# Side-chain chemistry at a nanobody interface with eIF1

This site on eukaryotic translation initiation factor 1 (eIF1) mixes hydrophobic helix surfaces with lysines and an acidic loop. A binder must cover the nonpolar groups without stripping water from charges it cannot compensate.

Target sequence: MSAIQNLHSFDPFADASKGDDLLPAGTEDYIHIRIQQRNGRKTLTTVQGIADDYDKKKLVKAFKKKFACNGTVIEHPEYGEVIQLQGDQRKNICQFLVEIGLAKDDQLKVHGF

Starting nanobody: QVQLVESGGGLVQAGGSLRLSCAASGRTYDIVQMGWFRQAQGKEREFVATIWEFGPRTYYTNSVKGRFTISRDDATNTVYLQMNSLKPEDTAIYYCAAKTTLGSRFGMPESEYNYWGQGTQVTVSS

This is the structural model for those sequences.
């Protein structure tokens, strides 16, 4: 099994954001929800841009219970604390964030493959 | 199953302070928001304050802003209501309440709260 599949060799933001570099100013103000696949066996969902005054460790605890998935908070050199969940949790995260009032629909950007 | 137990009520002179406590037990990891409501004799129960489980965000009814502070101690699963500059109009039974599912954006309507404590009396004499 190849060791290149660990988290340190994988940047979930590399390709998902580049297609949107020509978007109007303000796309950096969104909460970005991305899906990434590693070695074709596991899908990861990342959540970037939740304001610093939220307790992201508590959010992950709730996500793990409600979505029946693993998850953690990771430190990204550019984006700071980012939530990472196993599986494709894009719909679940969007529903939850809007429901708790953390975000409006128009503040969420869901990135594809 | 969530149980809520309020404490800290009592008799206080106008201008005084009280701190109410609400200890949560049972399936506390299901709680997404906690709040305080009050009911004066002969009136409908009204919203006082609420706190989100996932951060410091709080909301208050206008009549208590600047006087009351809601806070949370995660280690003890306890929510507090610090009540300062109390007025006779603050006299009421104070209820702690918890939501386990989200509803409206601000979480103020009492119909959204799934669990309720038994209440603690606060009496403010003039």
């Amino acid at each position: 099994m190849s060791a290149i599949q660990n988290l340190h060799s994988f940047d979930p933001f590399a390709d998902a954001s580049k297609g949107d570099d020509l978007l109007p100013a303000g796309t950096e103000d969104y909460i970005h929800i991305r899906i990434q696949q590693r070695n074709g066996r596991k899908t990861l969902t990342t959540v970037q841009g939740i304001a610093d005054d939220y307790d992201k460790k508590k959010l992950v605890k709730a996500f793990k219970k409600k979505f029946a998935c693993n998850g953690t908070v990771i430190e990204h050199p550019e984006y700071g604390e980012v939530i990472q969940l196993q599986g494709d949790q894009r719909k679940n995260i969007c529903q939850f964030l809007v429901e708790i009032g953390l975000a409006k629909d128009d503040q969420l950007k869901v990135h594809g493959f | 199953q969530v149980q809520l137990v309020e404490s800290g009520g009592g008799l206080v002179q106008a201008g005084g302070s009280l701190r109410l406590s609400c200890a949560a037990s049972g399936r506390t990891y299901d709680i997404v928001q906690m709040g305080w409501f009050r009911q004066a004799q002969g009136k409908e129960r009204e919203f006082v304050a609420t706190i989100w489980e996932f951060g410091p965000r709080t909301y208050y009814t206008n009549s208590v802003k600047g006087r009351f502070t809601i806070s949370r101690d995660d280690a003890t699963n306890t929510v507090y209501l610090q009540m300062n500059s109390l007025k006779p109009e603050d006299t009421a039974i104070y209820y702690c309440a918890a939501k386990t599912t989200l509803g409206s954006r601000f979480g103020m309507p009492e119909s959204e709260y799934n669990y309720w404590g038994q209440g603690t009396q606060v009496t403010v004499s003039s």

All structures here are predicted, and each outcome is computed from the modelled interface rather than measured. Numbering is sequential along each chain, not by an antibody scheme, and residues belong to the binder unless marked as the target's. Each step is compared with the parent sequence, the best design so far.

## 1. W52Y/R57S/R105S

W52Y/R57S/R105S gives a poorer predicted binder, with no reliable pose. In the parent, R57 in CDR2 only grazes target D53, while W52 and CDR3's R105 lack steady partners, so the contacts do not explain the loss.

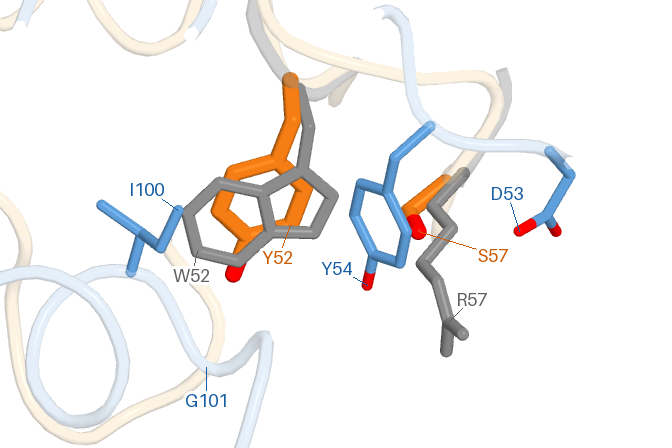
R57S and W52Y are overlaid on the parent pose near target D53, Y54 and I100, with old side chains gray, new ones orange and target residues blue. Only one of the repeated predictions is pictured each time, with dashes for its possible hydrogen bonds; the description keeps to bonds found in a majority of the models.

## 2. Y29N/L102Y/G103E

With Y29N/L102Y/G103E, the nanobody is a poorer predicted binder and cannot be placed confidently. The parent rests Y29 (CDR1) against target K65 and L102 (CDR3) against target I100. Shrinking one and enlarging the other may disturb both contacts.

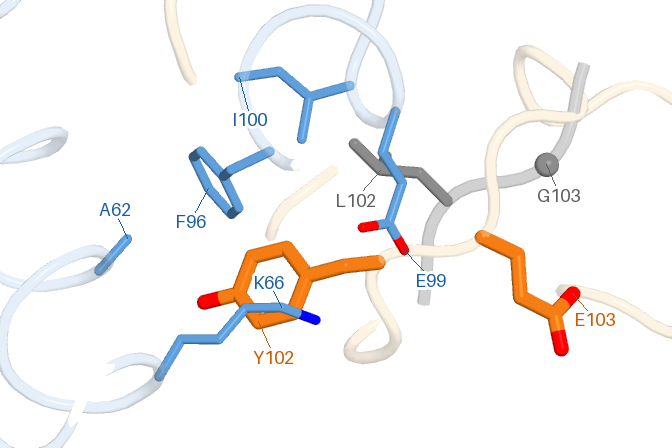
L102Y and G103E appear with target F96, E99 and I100.

## 3. G55R/R105S

G55R/R105S makes a better predicted binder and becomes the parent sequence. Where G55 in CDR2 merely brushes target D53 and D55, arginine lies against target D53 and Y54 and forms a salt bridge with that aspartate. F54 also gains contact with target Y54, and T101 a hydrogen bond to the backbone of target E99. Position 105 stays unengaged, so charge pairing is the likelier cause, though neither replacement is tested alone.

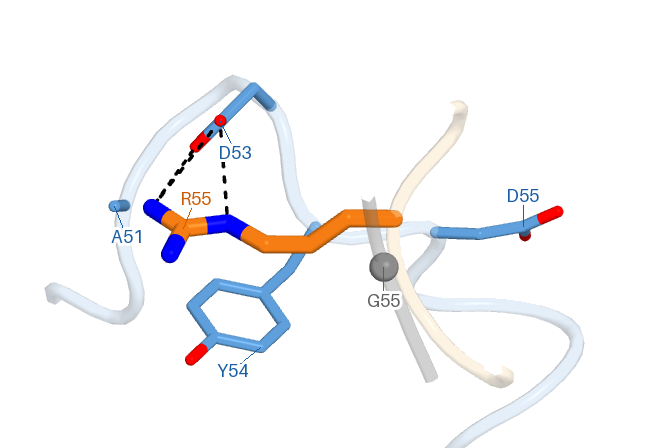
G55R is shown beside target D53, Y54 and D55.

## 4. D30V/V32Y

A far poorer predicted binder, lacking a dependable pose, results from D30V/V32Y. In CDR1, valine cannot keep D30's salt bridge to target K66, and tyrosine may be too large where V32 meets target I100.

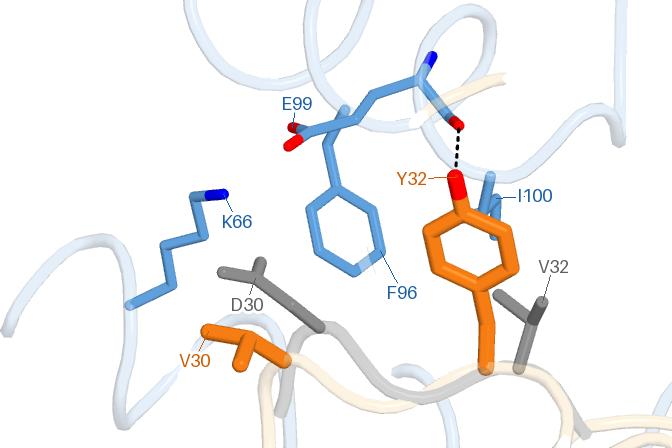
V32Y and D30V appear with target K66, F96 and I100.

## 5. Y29V/T101Y/L102H

Y29V/T101Y/L102H is a much poorer predicted binder, and its placement is uncertain. The parent's Y29 covers target A62, K65 and K66, a span valine probably cannot match. T101 and L102 hydrogen-bond to the target backbone at E99 and I100, an arrangement two new rings may distort.

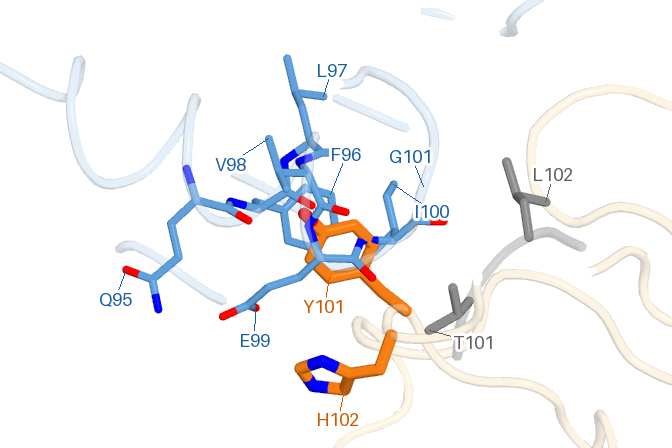
L102H and T101Y are overlaid on the parent pose near target E99, I100 and G101.

## 6. V32T/E53L/R57S

V32T/E53L/R57S yields a poorer predicted binder. T32 still meets target I100, but position 53 loses its backbone hydrogen bond to target K58. The pose shifts, bringing D30 against target F96 and binder L102 against target Y54 and L102, while breaking D30's salt bridge and T101's hydrogen bond. The added packing apparently fails to repay these polar losses.

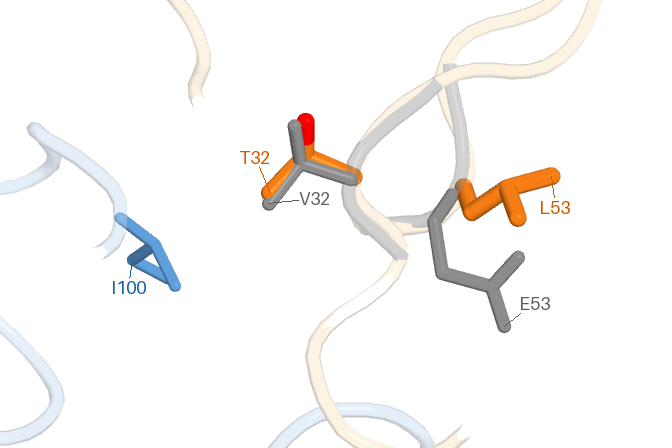
V32T and E53L appear with target I100, the parent overlaid on the new pose.

## 7. Y29H/D30Y

The pair Y29H/D30Y produces a poorer predicted binder. Y30 trades the salt bridge for a hydrogen bond to target K66 and contact with target K66 and F96. The smaller H29 keeps target K66 but loses target A62 and K65, which may add to the cost.

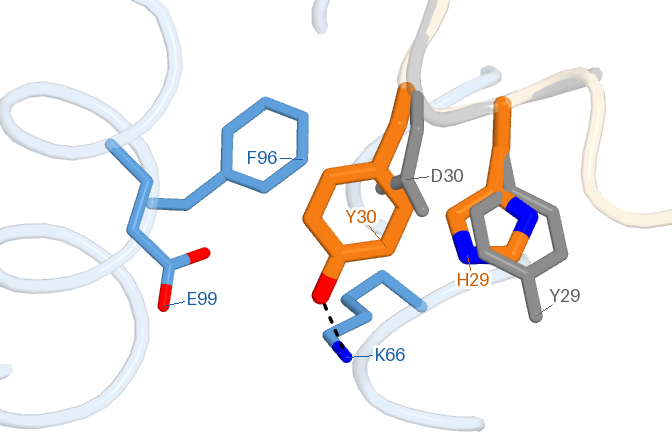
Y29H and D30Y appear near target K66 and F96, the parent overlaid on the new pose.

## 8. Y29L/L102S

After Y29L/L102S, the design is a far poorer predicted binder with no trustworthy pose. Leucine lacks tyrosine's flat face for the target's lysine chains, and serine offers less nonpolar surface near target G101. Either could matter.

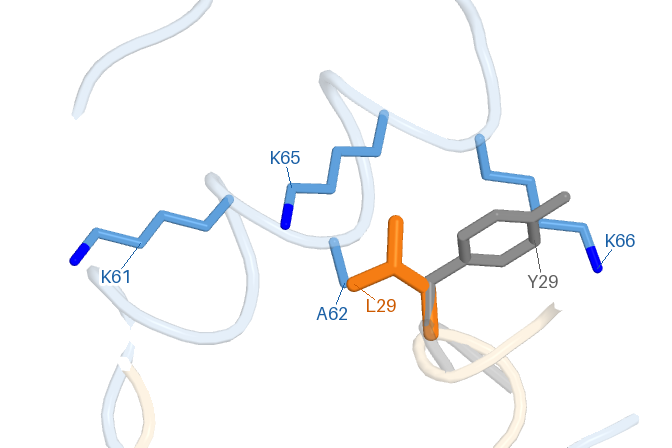
Y29L is overlaid on the parent pose beside target A62, K65 and K66.

## 9. F54Y/T100G

F54Y/T100G is a poorer predicted binder. The tyrosine keeps F54's contacts and also reaches target F96 and I100. However, the pose shifts, and T101 and L102 lose their hydrogen bonds to the target backbone. The added hydroxyl may displace the binder, or glycine may loosen CDR3.

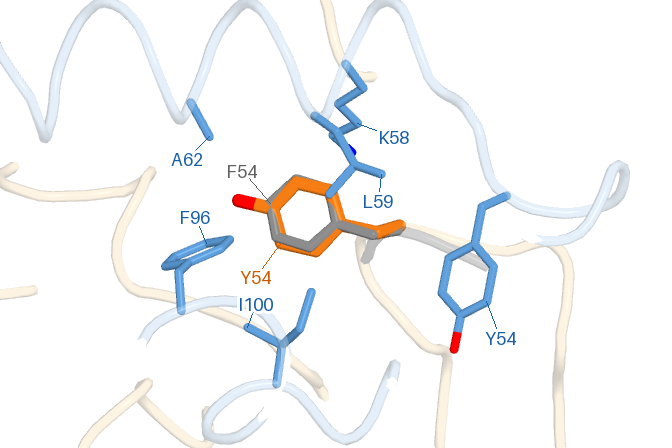
F54Y appears among target K58, L59, F96 and I100, the parent overlaid on the new pose.

## 10. D30N/T101R/F106R

D30N/T101R/F106R gives a far better predicted binder and is carried forward. In a shifted pose, R101 hydrogen-bonds to the backbone of target V98 as well as E99, and lies along target I100 and G101. Arginine's length and several donors plausibly suit the carbonyls at this helix end. Position 106, previously unengaged, bonds to the backbone of target A16, while N30 gives up the salt bridge. The three contributions cannot be separated.

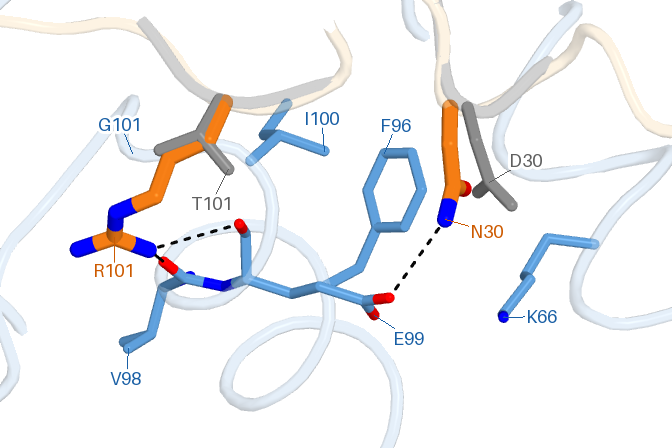
T101R and D30N appear with target K66, V98, E99 and I100, the parent overlaid on the new pose.

## 11. I31L/E53M

A better predicted binder, and the new parent sequence, comes from I31L/E53M. Position 31 still has no steady partner, and M53 retains the backbone hydrogen bond to target K58. The pose shifts, setting P56 against target D53 but framework D74 near the like-charged target D55. These contacts do not clearly explain the gain.

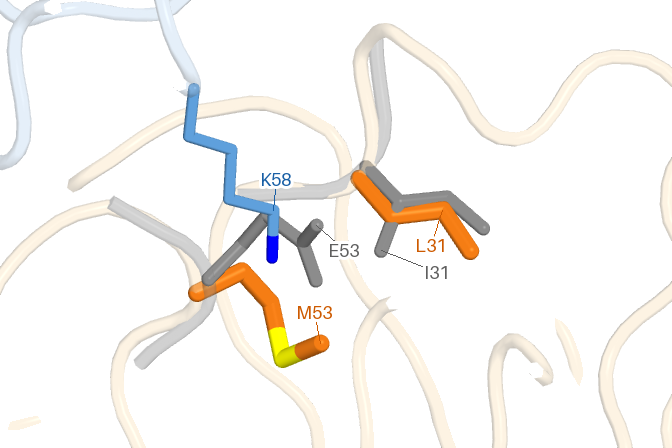
E53M and I31L are shown with target K58.

## 12. F54Y/P56G/L102F

F54Y/P56G/L102F makes a much poorer predicted binder, with no reliable placement. The parent's F54 sits among target Y54, K58, L59 and A62, where a hydroxyl may fit badly. Glycine could also relax CDR2 beside target D53, and phenylalanine could crowd target G101.

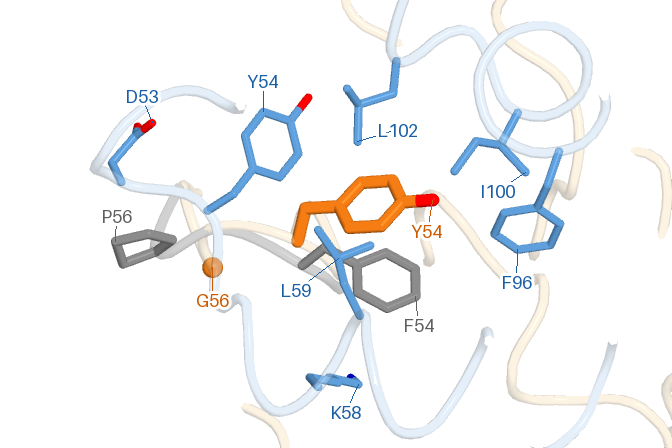
F54Y and P56G are overlaid on the parent pose near target D53, Y54, K58 and L59.

## 13. Y29M/R55E/L102A

With Y29M/R55E/L102A, the nanobody is a far poorer predicted binder whose pose is unresolved. Glutamate would turn R55's attraction to target D53 into repulsion, while the other replacements remove the ring beside the target's lysines and shorten the side chain near target G101.

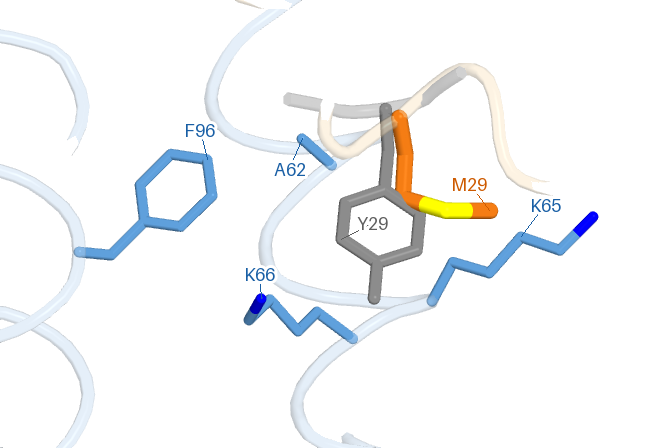
Y29M appears with target A62, K65, K66 and F96.

## 14. P56N/R101H/L102I

P56N/R101H/L102I is a far poorer predicted binder. H101 keeps target E99 and I100 but loses target V98 and G101, and N56 only skims target D53. Since I102 preserves leucine's contacts and adds target L102, histidine's shorter reach and the loss of proline seem the likelier causes.

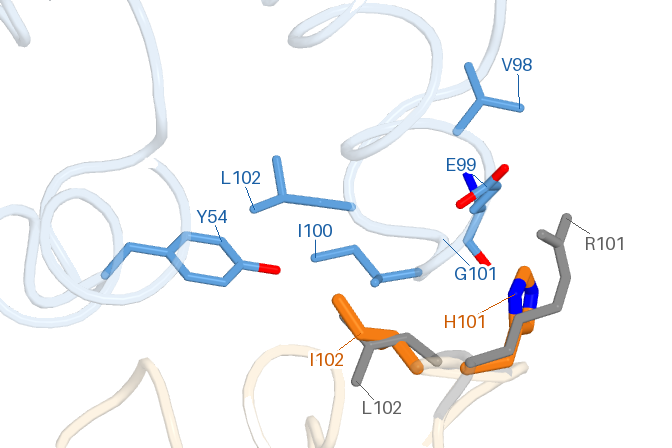
R101H and L102I appear with target V98, E99, I100 and G101.

## 15. Y29Q/V32F/M53E

Y29Q/V32F/M53E yields a much poorer predicted binder that cannot be positioned confidently. Glutamine removes a ring that touches target A62, K65, K66 and F96, and phenylalanine may overfill the space beside target I100. M53E also undoes part of step 11.

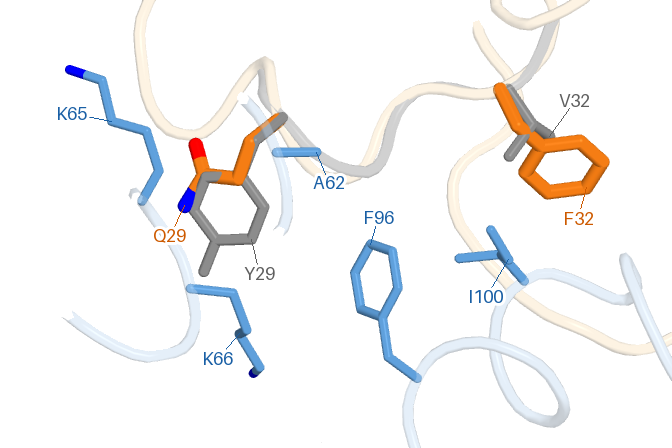
Y29Q and V32F are overlaid on the parent pose near target K65, K66, F96 and I100.

## 16. N30D/R55G

The double reversion N30D/R55G produces a far poorer predicted binder. D30 still touches target F96, but glycine forfeits the salt bridge to target D53 and a hydrogen bond to target Y54. As the pose shifts, W52 replaces F54 against that tyrosine and R27 approaches the like-charged target K66. The result is consistent with R55 anchoring CDR2.

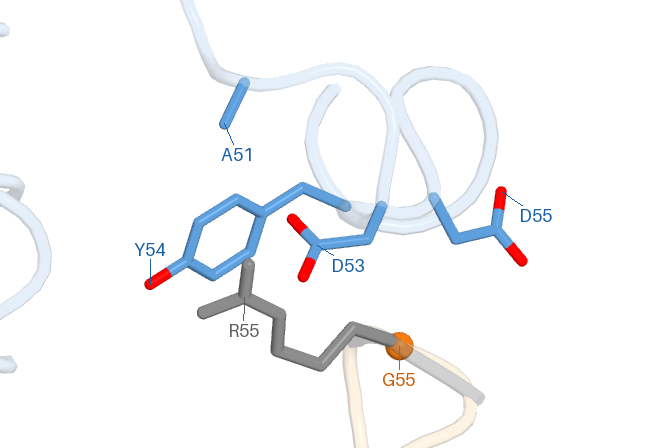
R55G is shown beside target D53, Y54 and D55.

## 17. Y29W/R55N

A far poorer predicted binder follows from Y29W/R55N. W29 keeps target A62, K65 and K66 but loses target F96. N55 still lies against target D53 and Y54, without the salt bridge or hydrogen bond, suggesting that packing alone is insufficient there.

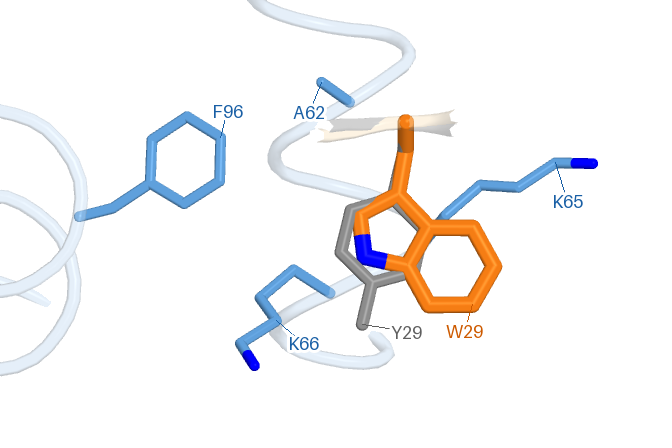
Y29W appears with target A62, K65, K66 and F96.

## What the predictions favor

The best design arises in step 11 and carries D30N/I31L/E53M/G55R/T101R/R105S/F106R. It is a far better predicted binder than the start, with a confidently modelled interface.

Final sequence: QVQLVESGGGLVQAGGSLRLSCAASGRTYNLVQMGWFRQAQGKEREFVATIWMFRPRTYYTNSVKGRFTISRDDATNTVYLQMNSLKPEDTAIYYCAAKTRLGSSRGMPESEYNYWGQGTQVTVSS

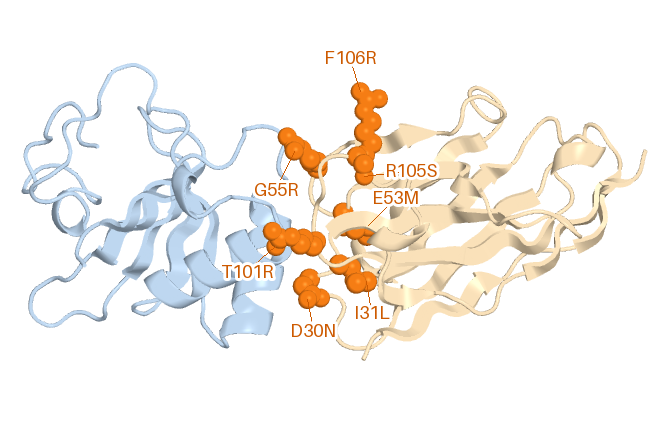
The final complex shows the target in pale blue and the binder in pale orange, with side chains that differ from the start as orange spheres.

Because replacements always come in groups, preferences at single positions are inferences. The predictions favor two arginines: R55 to pair with target D53 and bond to target Y54, and R101 to reach the backbone of target V98 and E99. They also favor two aromatic rings, Y29 across target A62, K65, K66 and F96, and F54 among target Y54, K58, L59 and A62.

Aliphatic V32 and L102 suit the region of target I100 and G101, and neutral N30 and M53 are accommodated despite the nearby lysines. The backbones of M53, F54 and L102 bond to target K58, D55 and I100 respectively, while framework D74 pairs with target K58.

The predictions disfavor designs that replace Y29 or L102, put a ring at position 32, add a hydroxyl to F54, remove P56, or give up R55 or R101. Extra packing does not appear worthwhile when it costs hydrogen bonds to the target backbone.